User: An exposed leucine sits on a strand near the end of my target, UPF0102 protein AVL61_04140 from Micrococcaceae. How does my 69-residue minibinder fit around it?

Target: MGARPGSRRGPSGRRRPVSEELGARGERLAAAHLEARGYRVLARNWRALPSRDGLRGEADLVAEHDGRVVVVEVKTRSSLRYGHPLESITRQKIVRLHRLAAAWARAHGRDPRVIRVDAVAITFAHDGVPEIEVLRQIQ

Starting binder: PPPEPTREERRLARLYIRARAAGLPPRVYRQLFRRWLRARRRNGNAGVATYDFSEEEEGDEEILEELLQ

Predicted complex (target, then binder):
């Protein structure tokens, strides 16, 4: 059994919610899943900085696919009973992810107009088999 | 192996993401989301799926406009 979420009293594991551990597991699964499907992962947890890149934020994965720089947002849930992972993808997040992709491209000598934003939704069901949904080009 | 998403599933997922990106009211994107989940259940989709949102279909914008009223 994995650790129980929200059991805490505010953040648990002493101040780390179970969702952080689940998120890291989800990001690793997403990267492996995408690499098996023709993506080439270029960076993980890339952080843009205001002074360097003109914006603040973090990209879960940066990859190359179909000749484009792709920022991939990974969303993970342990159950659909608390909503589908995609429900947390807001307008503001999509706009920011697109800007992060352009910033990464500029910083690495790539054309900032040749970019894409994808999302991967992972639901870890209690039967141990994750559900994985790849959403290509949400922006 | 899980079945491929149907045309209806792909359309509803695409419209949901577009409605969220456009900042449309919750009543619009929640309705699209509920329809998407129902379509997934009808198809038996319980595994791995890929949705490609580069596609456009005739009538997509009209559906969003009708939901806005």
């Amino acid at each position: 059994m994995g650790a129980r979420p929200g059991s805490r009293r505010g953040p648990s594991g002493r101040r780390r919610p179970v969702s952080e551990e689940l998120g890291a597991r989800g990001e690793r699964l997403a990267a492996a899943h995408l690499e098996a499907r023709g993506y080439r992962v270029l960076a993980r947890n890339w952080r843009a900085l205001p002074s360097r890149d003109g914006l603040r934020g973090e990209a879960d994965l940066v990859a190359e696919h179909d000749g484009r720089v792709v920022v991939v947002e990974v969303k993970t849930r342990s159950s659909l009973r608390y909503g589908h992972p995609l429900e947390s993808i807001t307008r503001q997040k999509i706009v920011r992810l697109h800007r992060l992709a352009a910033a990464w491209a500029r910083a690495h000598g790539r054309d900032p107009r040749v970019i894409r934003v994808d999302a991967v939704a992972i639901t870890f069901a209690h039967d141990g088999v994750p559900e994985i949904e790849v959403l290509r080009q949400i922006q | 192996p899980p079945p491929e998403p149907t045309r209806e599933e792909r359309r509803l997922a695409r419209l949901y993401i577009r409605a969220r990106a456009a900042g449309l009211p919750p009543r619009v994107y929640r309705q699209l989301f509920r329809r998407w989940l129902r379509a997934r259940r009808r198809n038996g989709n319980a595994g791995v799926a890929t949705y490609d949102f580069s596609e456009e279909e005739e009538g997509d914008e009209e559906i969003l406009e009708e939901l806005l009223q």

Advisor: All structures and outcomes here come from computed predictions, not measured affinities. That leucine, target L135, lies with I138 against binder I17 and F53. Binder residues 47 to 53 run alongside, making backbone hydrogen bonds with target I132, V134 and R136. Two binder helices cover the target's stretch from H84 to R91. This design is our template until a better one takes over.

User: Does the binder bind better with R to L at position 40 and A to Q at position 46?

Advisor: No, it is predicted to bind worse. Binder R40, on the second helix, forms salt bridges with target E131 and E133, while loop residue A46 only grazes E131. The variant has no reliable placement. Leucine cannot pair with those acids, a plausible cause, but the replacements are not separated.

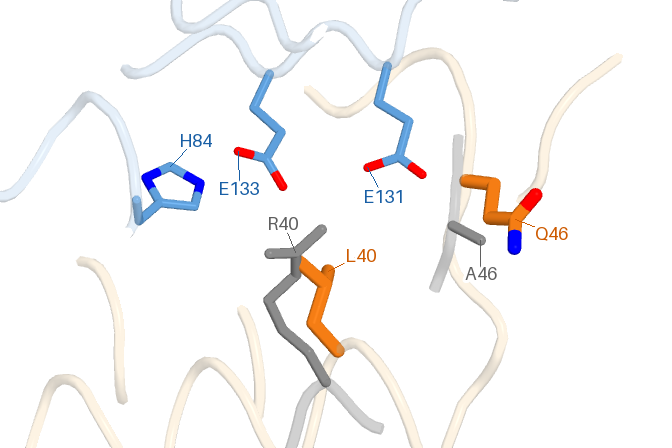
R to L at position 40 and A to Q at position 46 near target E131 and E133, with old side chains gray, new ones orange and target residues blue. The close-ups each come from a single predicted structure, whose polar contacts are dashed; a bond that most other predictions lack is treated as absent in the text.

User: I'm curious whether W to F at position 36 with Y to F at position 51 holds the target more firmly than the template.

Advisor: No, about as firmly, by prediction. Binder F36 rests on target H84 and L86 as tryptophan does. On the binder's strand, F51 keeps the backbone bonds and the contact with target E133, adding L135. Elsewhere, binder R40 loses target E131 and binder V48 loses target H33. The template stays.

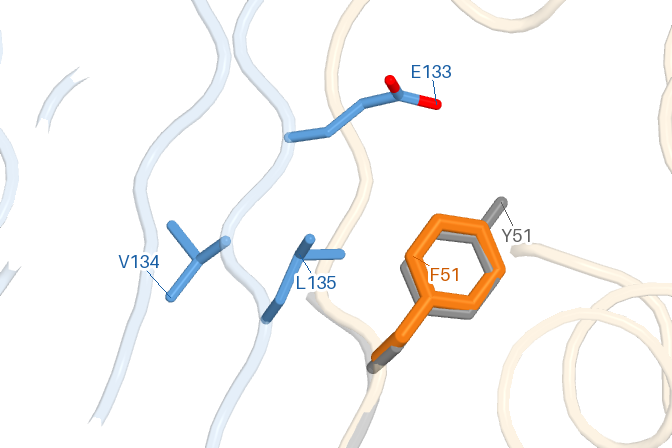
Y to F at position 51, beside target E133, V134 and L135.

User: With A to K at position 21 and D to Y at position 52, would the binder lose grip?

Advisor: Yes, its modelled grip loosens. In the template, the backbone of A21 on the first helix bonds to target R91, and strand residue D52 lies against target R136. The variant cannot be placed with confidence. Adding a positive charge and removing a negative one near arginines may be unfavourable.

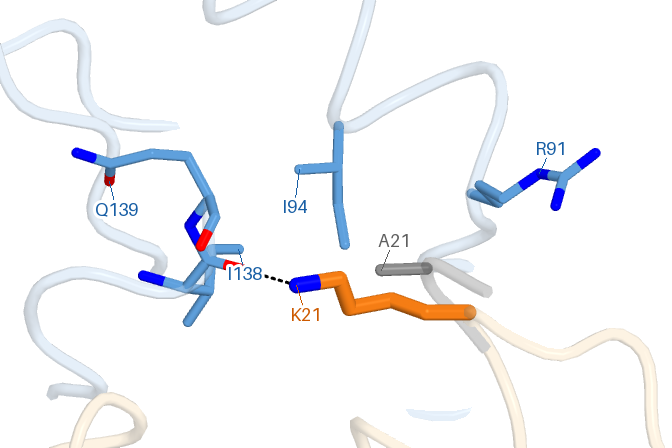
A to K at position 21, near target R91 and I94.

User: After F to M at position 33, how well does this binder bind?

Advisor: Much better than before, the prediction says. Both side chains reach from the second helix to target H84 and E87, so the contacts do not explain the gain. Flexible methionine may settle there more easily than a rigid ring. This design becomes the template.

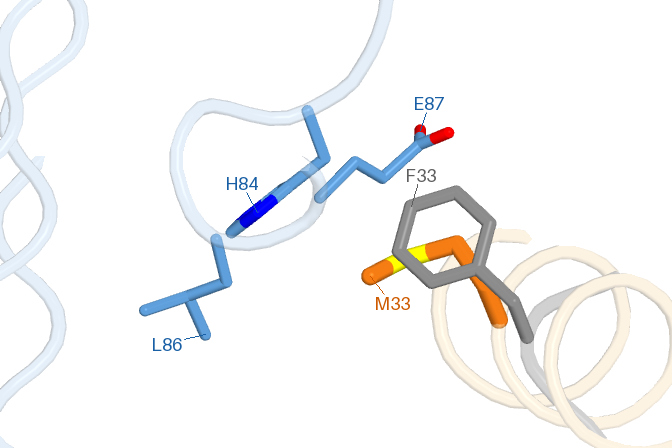
F to M at position 33, with target H84, L86 and E87.

User: Briefly: V to L at position 48 plus Y to F at position 51, and binding?

Advisor: The pair greatly impairs predicted binding. Template V48 touches target H33, and Y51 pairs with the target strand, but the variant finds no dependable position. Since F51 is tolerated in an earlier design, suspicion falls on the longer leucine, without proof.

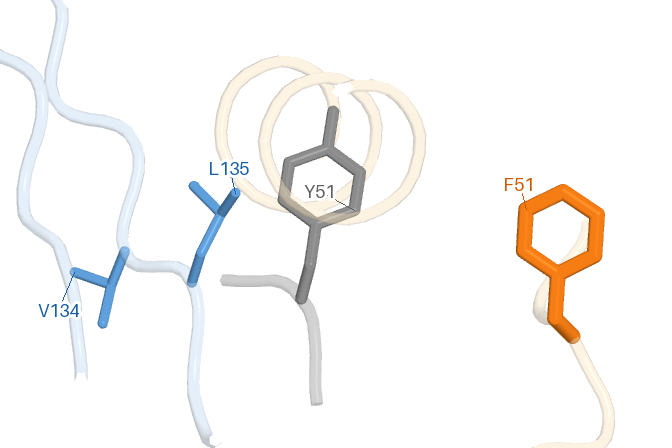
Y to F at position 51, overlaid on the earlier design's pose beside target V134 and L135.

User: What verdict would you give R to F at position 20?

Advisor: Very unfavourable; computed binding drops sharply. Binder R20, on the first helix, hydrogen-bonds to the backbone of target E87 and I89. Phenylalanine instead lies against target I89, T90, R91 and I94. Despite those contacts, a bulky nonpolar ring seems ill suited to this exposed backbone.

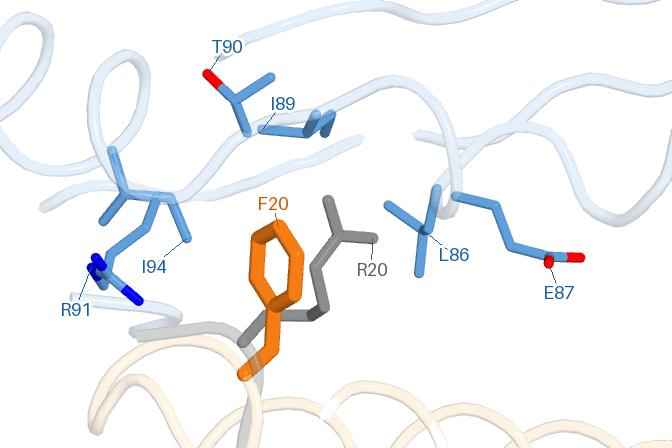
R to F at position 20, among target E87, I89, T90, R91 and I94.

User: Is binding better with R to H at position 40 and A to S at position 46?

Advisor: No, it is predicted to be far worse. Binder H40 hydrogen-bonds to target E131, but the salt bridge to E133 disappears, and binder W36 leaves target L86. Position 46 makes no lasting contact either way. Shorter, mostly neutral histidine is probably a poor substitute for arginine.

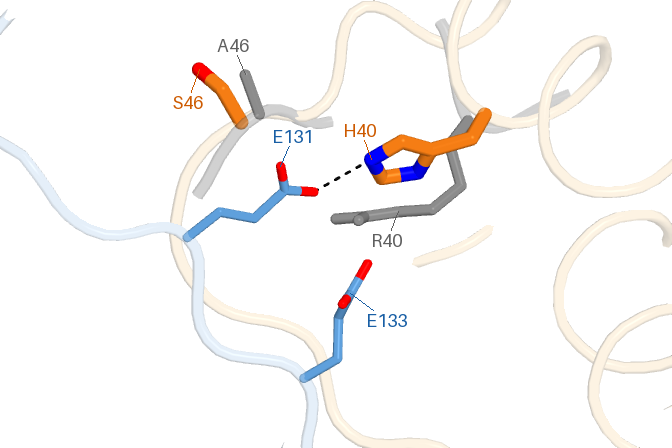
R to H at position 40 and A to S at position 46, with target E131 and E133.

User: Does Y to W at position 29 with F to I at position 53 leave the target more firmly bound?

Advisor: Yes, more firmly in the model. On the second helix, W29 reaches target E87, where tyrosine has no steady contact. Loop residue I53 keeps target L135 and exchanges Q137 for packing against R136 and I138. Binder Y16 also regains target L86. Either replacement could be responsible, and both enter the template.

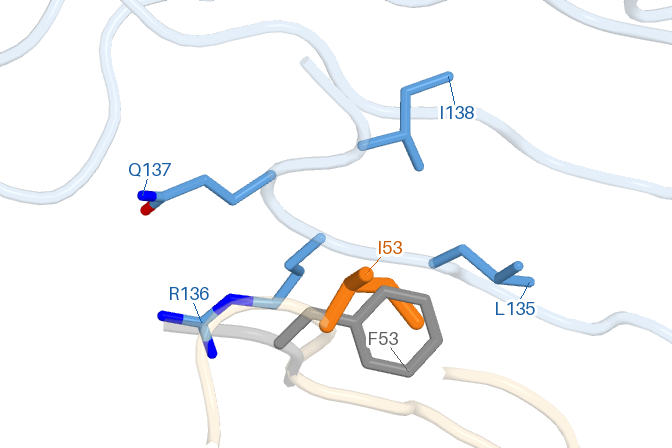
F to I at position 53, along target L135 to I138.

User: Would R to G at position 40 cost the binder grip?

Advisor: Yes, its grip is expected to loosen. Without a side chain, glycine gives up both the packing and the salt bridge with target E133. This lone replacement supports a role for the charge pair, although glycine may also destabilize the helix.

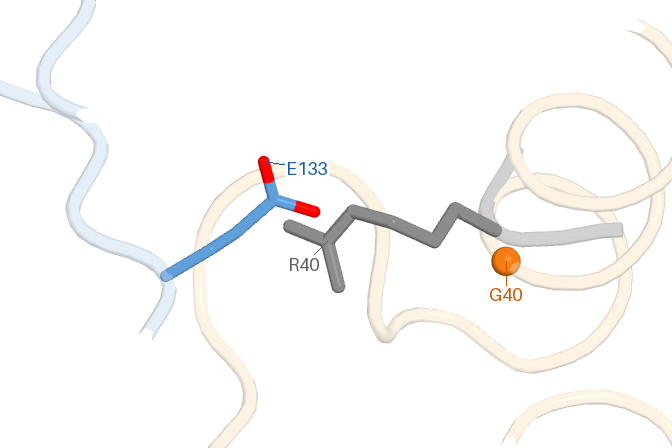
R to G at position 40, opposite target E133.

User: How well does it bind after R to A at position 20 and I to V at position 53?

Advisor: Probably less well, going by the prediction. Binder A20 loses the hydrogen bond to target E87 and merely brushes I89 to R91. Binder V53 keeps target L135, I138 and the backbone bond to R136, but stops packing against that arginine. Either shortening could contribute.

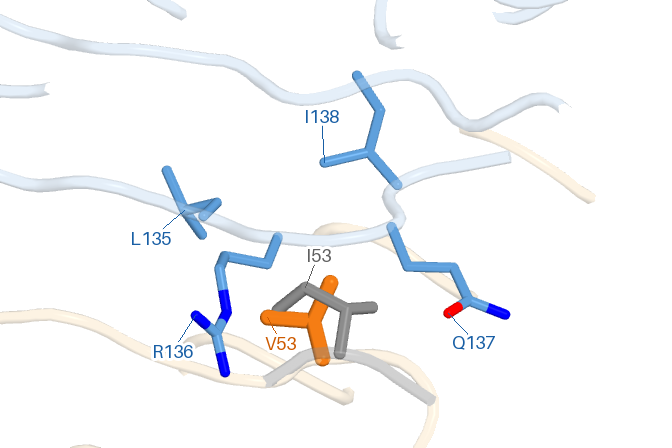
I to V at position 53, along target L135 to I138.

User: In short: Y to W at position 51, and binding?

Advisor: It severely impairs modelled binding. Binder Y51 lies over target E133 and L135 while its backbone bonds to V134 and R136. With tryptophan, no trustworthy arrangement emerges. The larger ring may not fit where the strands pair.

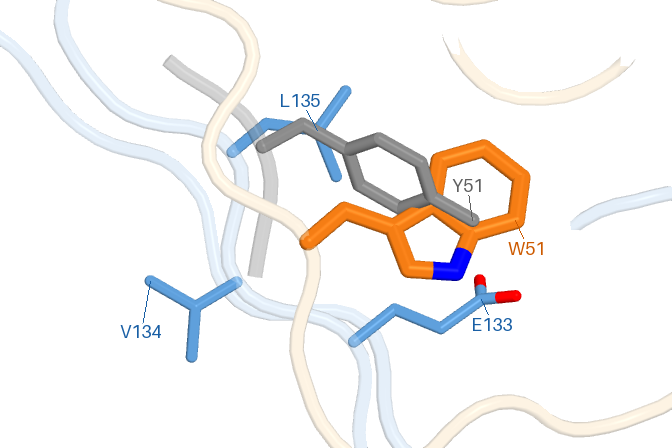
Y to W at position 51, beside target E133, V134 and L135.

User: What is your verdict on Y to H at position 16?

Advisor: Strongly unfavourable; predicted binding falls steeply. From the first helix, Y16 both leans on target L86 and hydrogen-bonds to its backbone. The variant's placement is uncertain, but histidine is plausibly too short and polar to do both jobs.

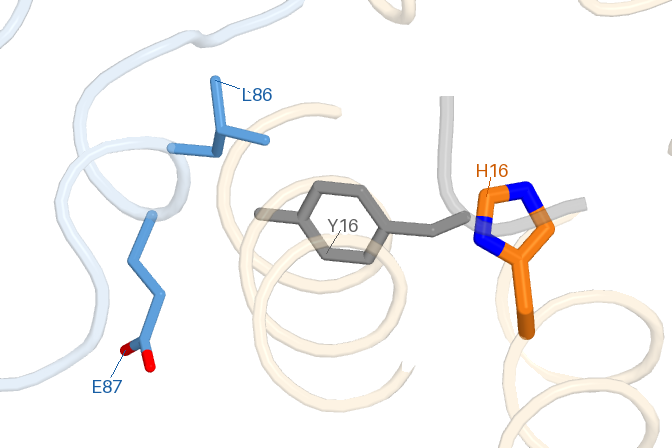
Y to H at position 16, overlaid on the earlier design's pose near target L86 and E87.

User: Does it bind better with G to A at position 23 and M to Y at position 33?

Advisor: No, worse by computation. The binder's loop loses a faint touch between G23 and target R91. Binder Y33 keeps target H84 and adds G83, but binder Y16 loses its bond to target L86, and W36 shifts from target L86 and E133 to L135. A ring at position 33 may disturb its neighbours, consistent with methionine outperforming phenylalanine.

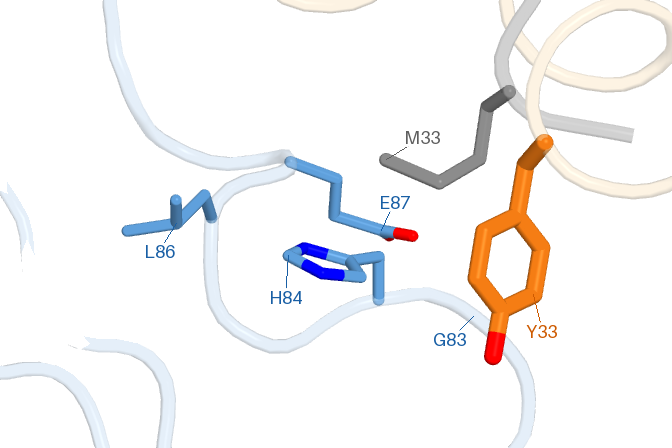
M to Y at position 33, with target G83, H84, L86 and E87.

User: I wonder whether Y to T at position 51 holds the target more firmly.

Advisor: No, far less firmly, as modelled. Threonine generally suits strands, yet this design has no convincing bound position. It probably cannot cover target E133 and L135 as tyrosine does. Together with the tryptophan result, that suggests a narrow size preference.

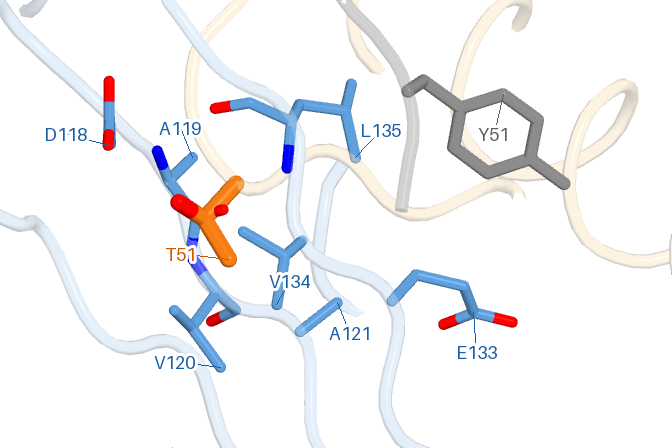
Y to T at position 51, overlaid on the earlier design's pose near target E133, V134 and L135.

User: Would its grip slip with R to H at position 20 and S to G at position 54?

Advisor: Yes, the predicted grip loosens. Binder H20 still bonds to the backbone of target E87 and adds I89 and T90. However, loop residue G54 only skims target Q137, where serine packs, and binder Y16, W36 and Y51 lose packing on target L86 or L135. Those losses may outweigh the gains, which include a salt bridge from binder D52 to target R136.

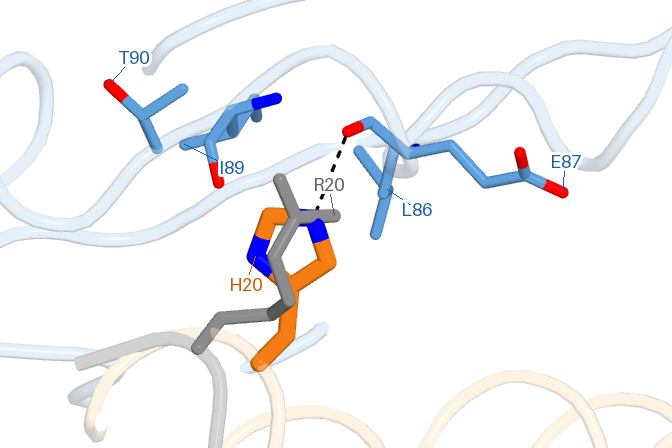
R to H at position 20, with target E87, I89 and T90.

User: After I to R at position 17 and V to N at position 48, how well does it bind?

Advisor: Much less well, according to the model. Binder I17 sits against target L135 and I138, and binder V48 against target H33. The variant cannot be reliably positioned. Both replacements put polar groups where nonpolar ones pack, so either could hurt.

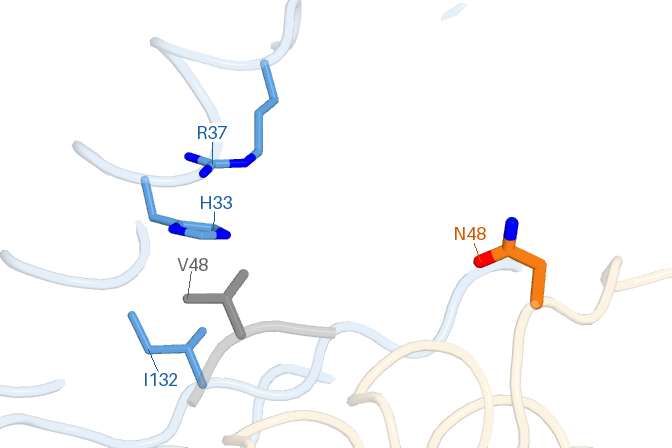
V to N at position 48, overlaid on the earlier design's pose near target H33, R37 and I132.

User: Briefly: R to V at position 20, and binding?

Advisor: No real effect is predicted. Valine trades the hydrogen bond to target E87 for contact with T90, while binder Y16 and W29 lose target L86 and E87, respectively. The contacts do not explain why binding holds up, but arginine's bond appears dispensable. The template keeps R20.

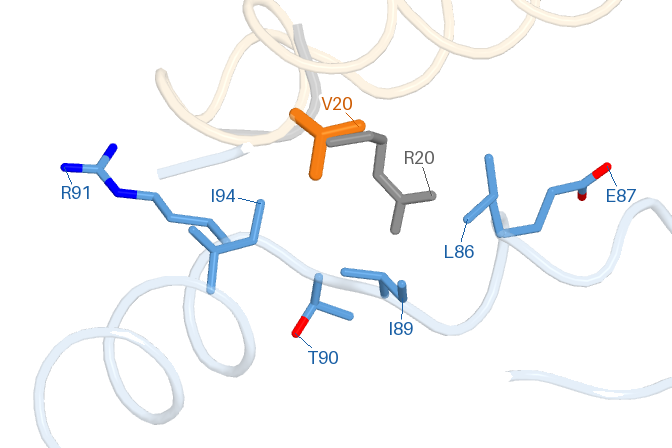
R to V at position 20, with target E87, I89 and T90.

User: What verdict goes to N to Q at position 45 with I to L at position 53?

Advisor: Neutral; computed binding is flat. The binder's loop loses the hydrogen bond from N45 to target E131. Binder L53 retains target L135 and R136, though not I138. Similar nonpolar bulk may preserve enough packing. Neither replacement is kept.

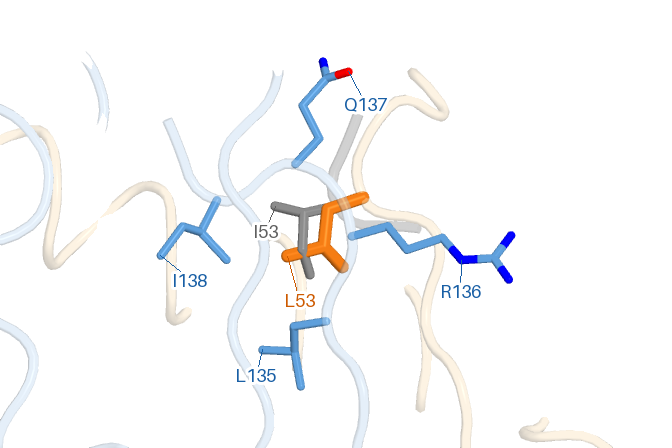
I to L at position 53, along target L135 to I138.

User: Does the binder bind better with A to L at position 13 and I to M at position 53?

Advisor: Yes, better in the prediction. On the first helix, L13 reaches target L135, where alanine makes no steady contact. Binder M53 keeps isoleucine's contacts and adds target Q137. Fuller coverage may outweigh losses elsewhere, such as binder W36 leaving target L86. Both replacements are kept, and neither can be credited alone.

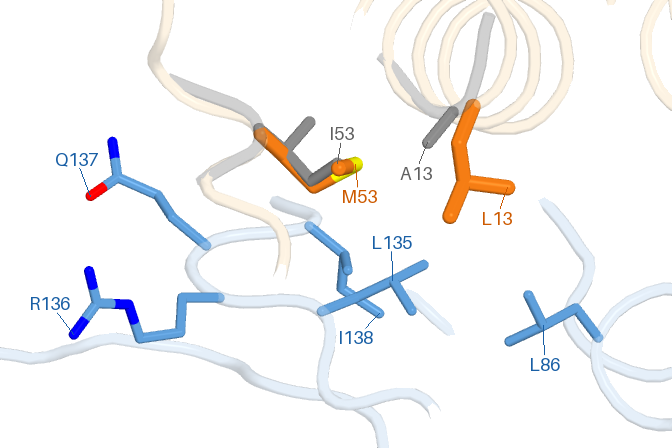
A to L at position 13 and I to M at position 53, with target L86 and L135 to I138.

User: Which design is best overall?

Advisor: This last one: PPPEPTREERRLLRLYIRARAAGLPPRVWRQLMRRWLRARRRNGNAGVATYDMSEEEEGDEEILEELLQ

It carries A to L at position 13, Y to W at position 29, and F to M at positions 33 and 53. Its interface is modelled with confidence, and its predicted binding is far better than the starting design's.

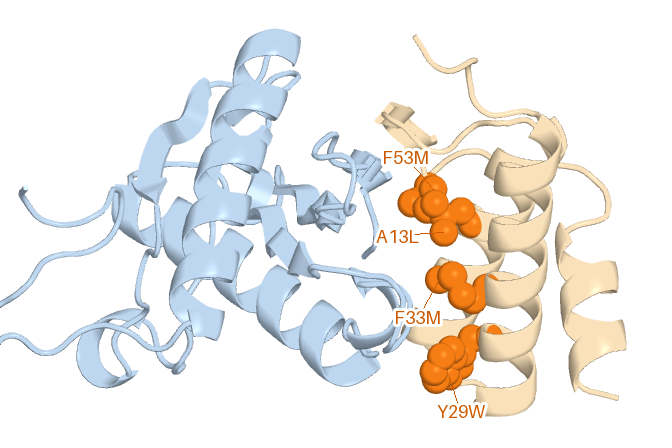
The final complex, with the target pale blue, the binder pale orange and side chains that differ from the start as orange spheres.

User: So what does this target want from a binder?

Advisor: The predictions favor a strand paired with target I132, V134 and R136, with nonpolar binder side chains gathered around target L135: L13, I17 and M53. Binder position 51 suits tyrosine, or perhaps phenylalanine. Along target H84 to E87, they favor binder Y16 for reach and hydrogen bonding, flexible M33, which gives the clearest single gain, and possibly W29. Positively charged R40 belongs opposite target E131 and E133.

They argue against removing that charge, and against histidine at position 16, phenylalanine at 20, rings at 33, and tryptophan or threonine at 51. Replacing binder I17 or V48 also looks risky, though that evidence comes only from paired replacements.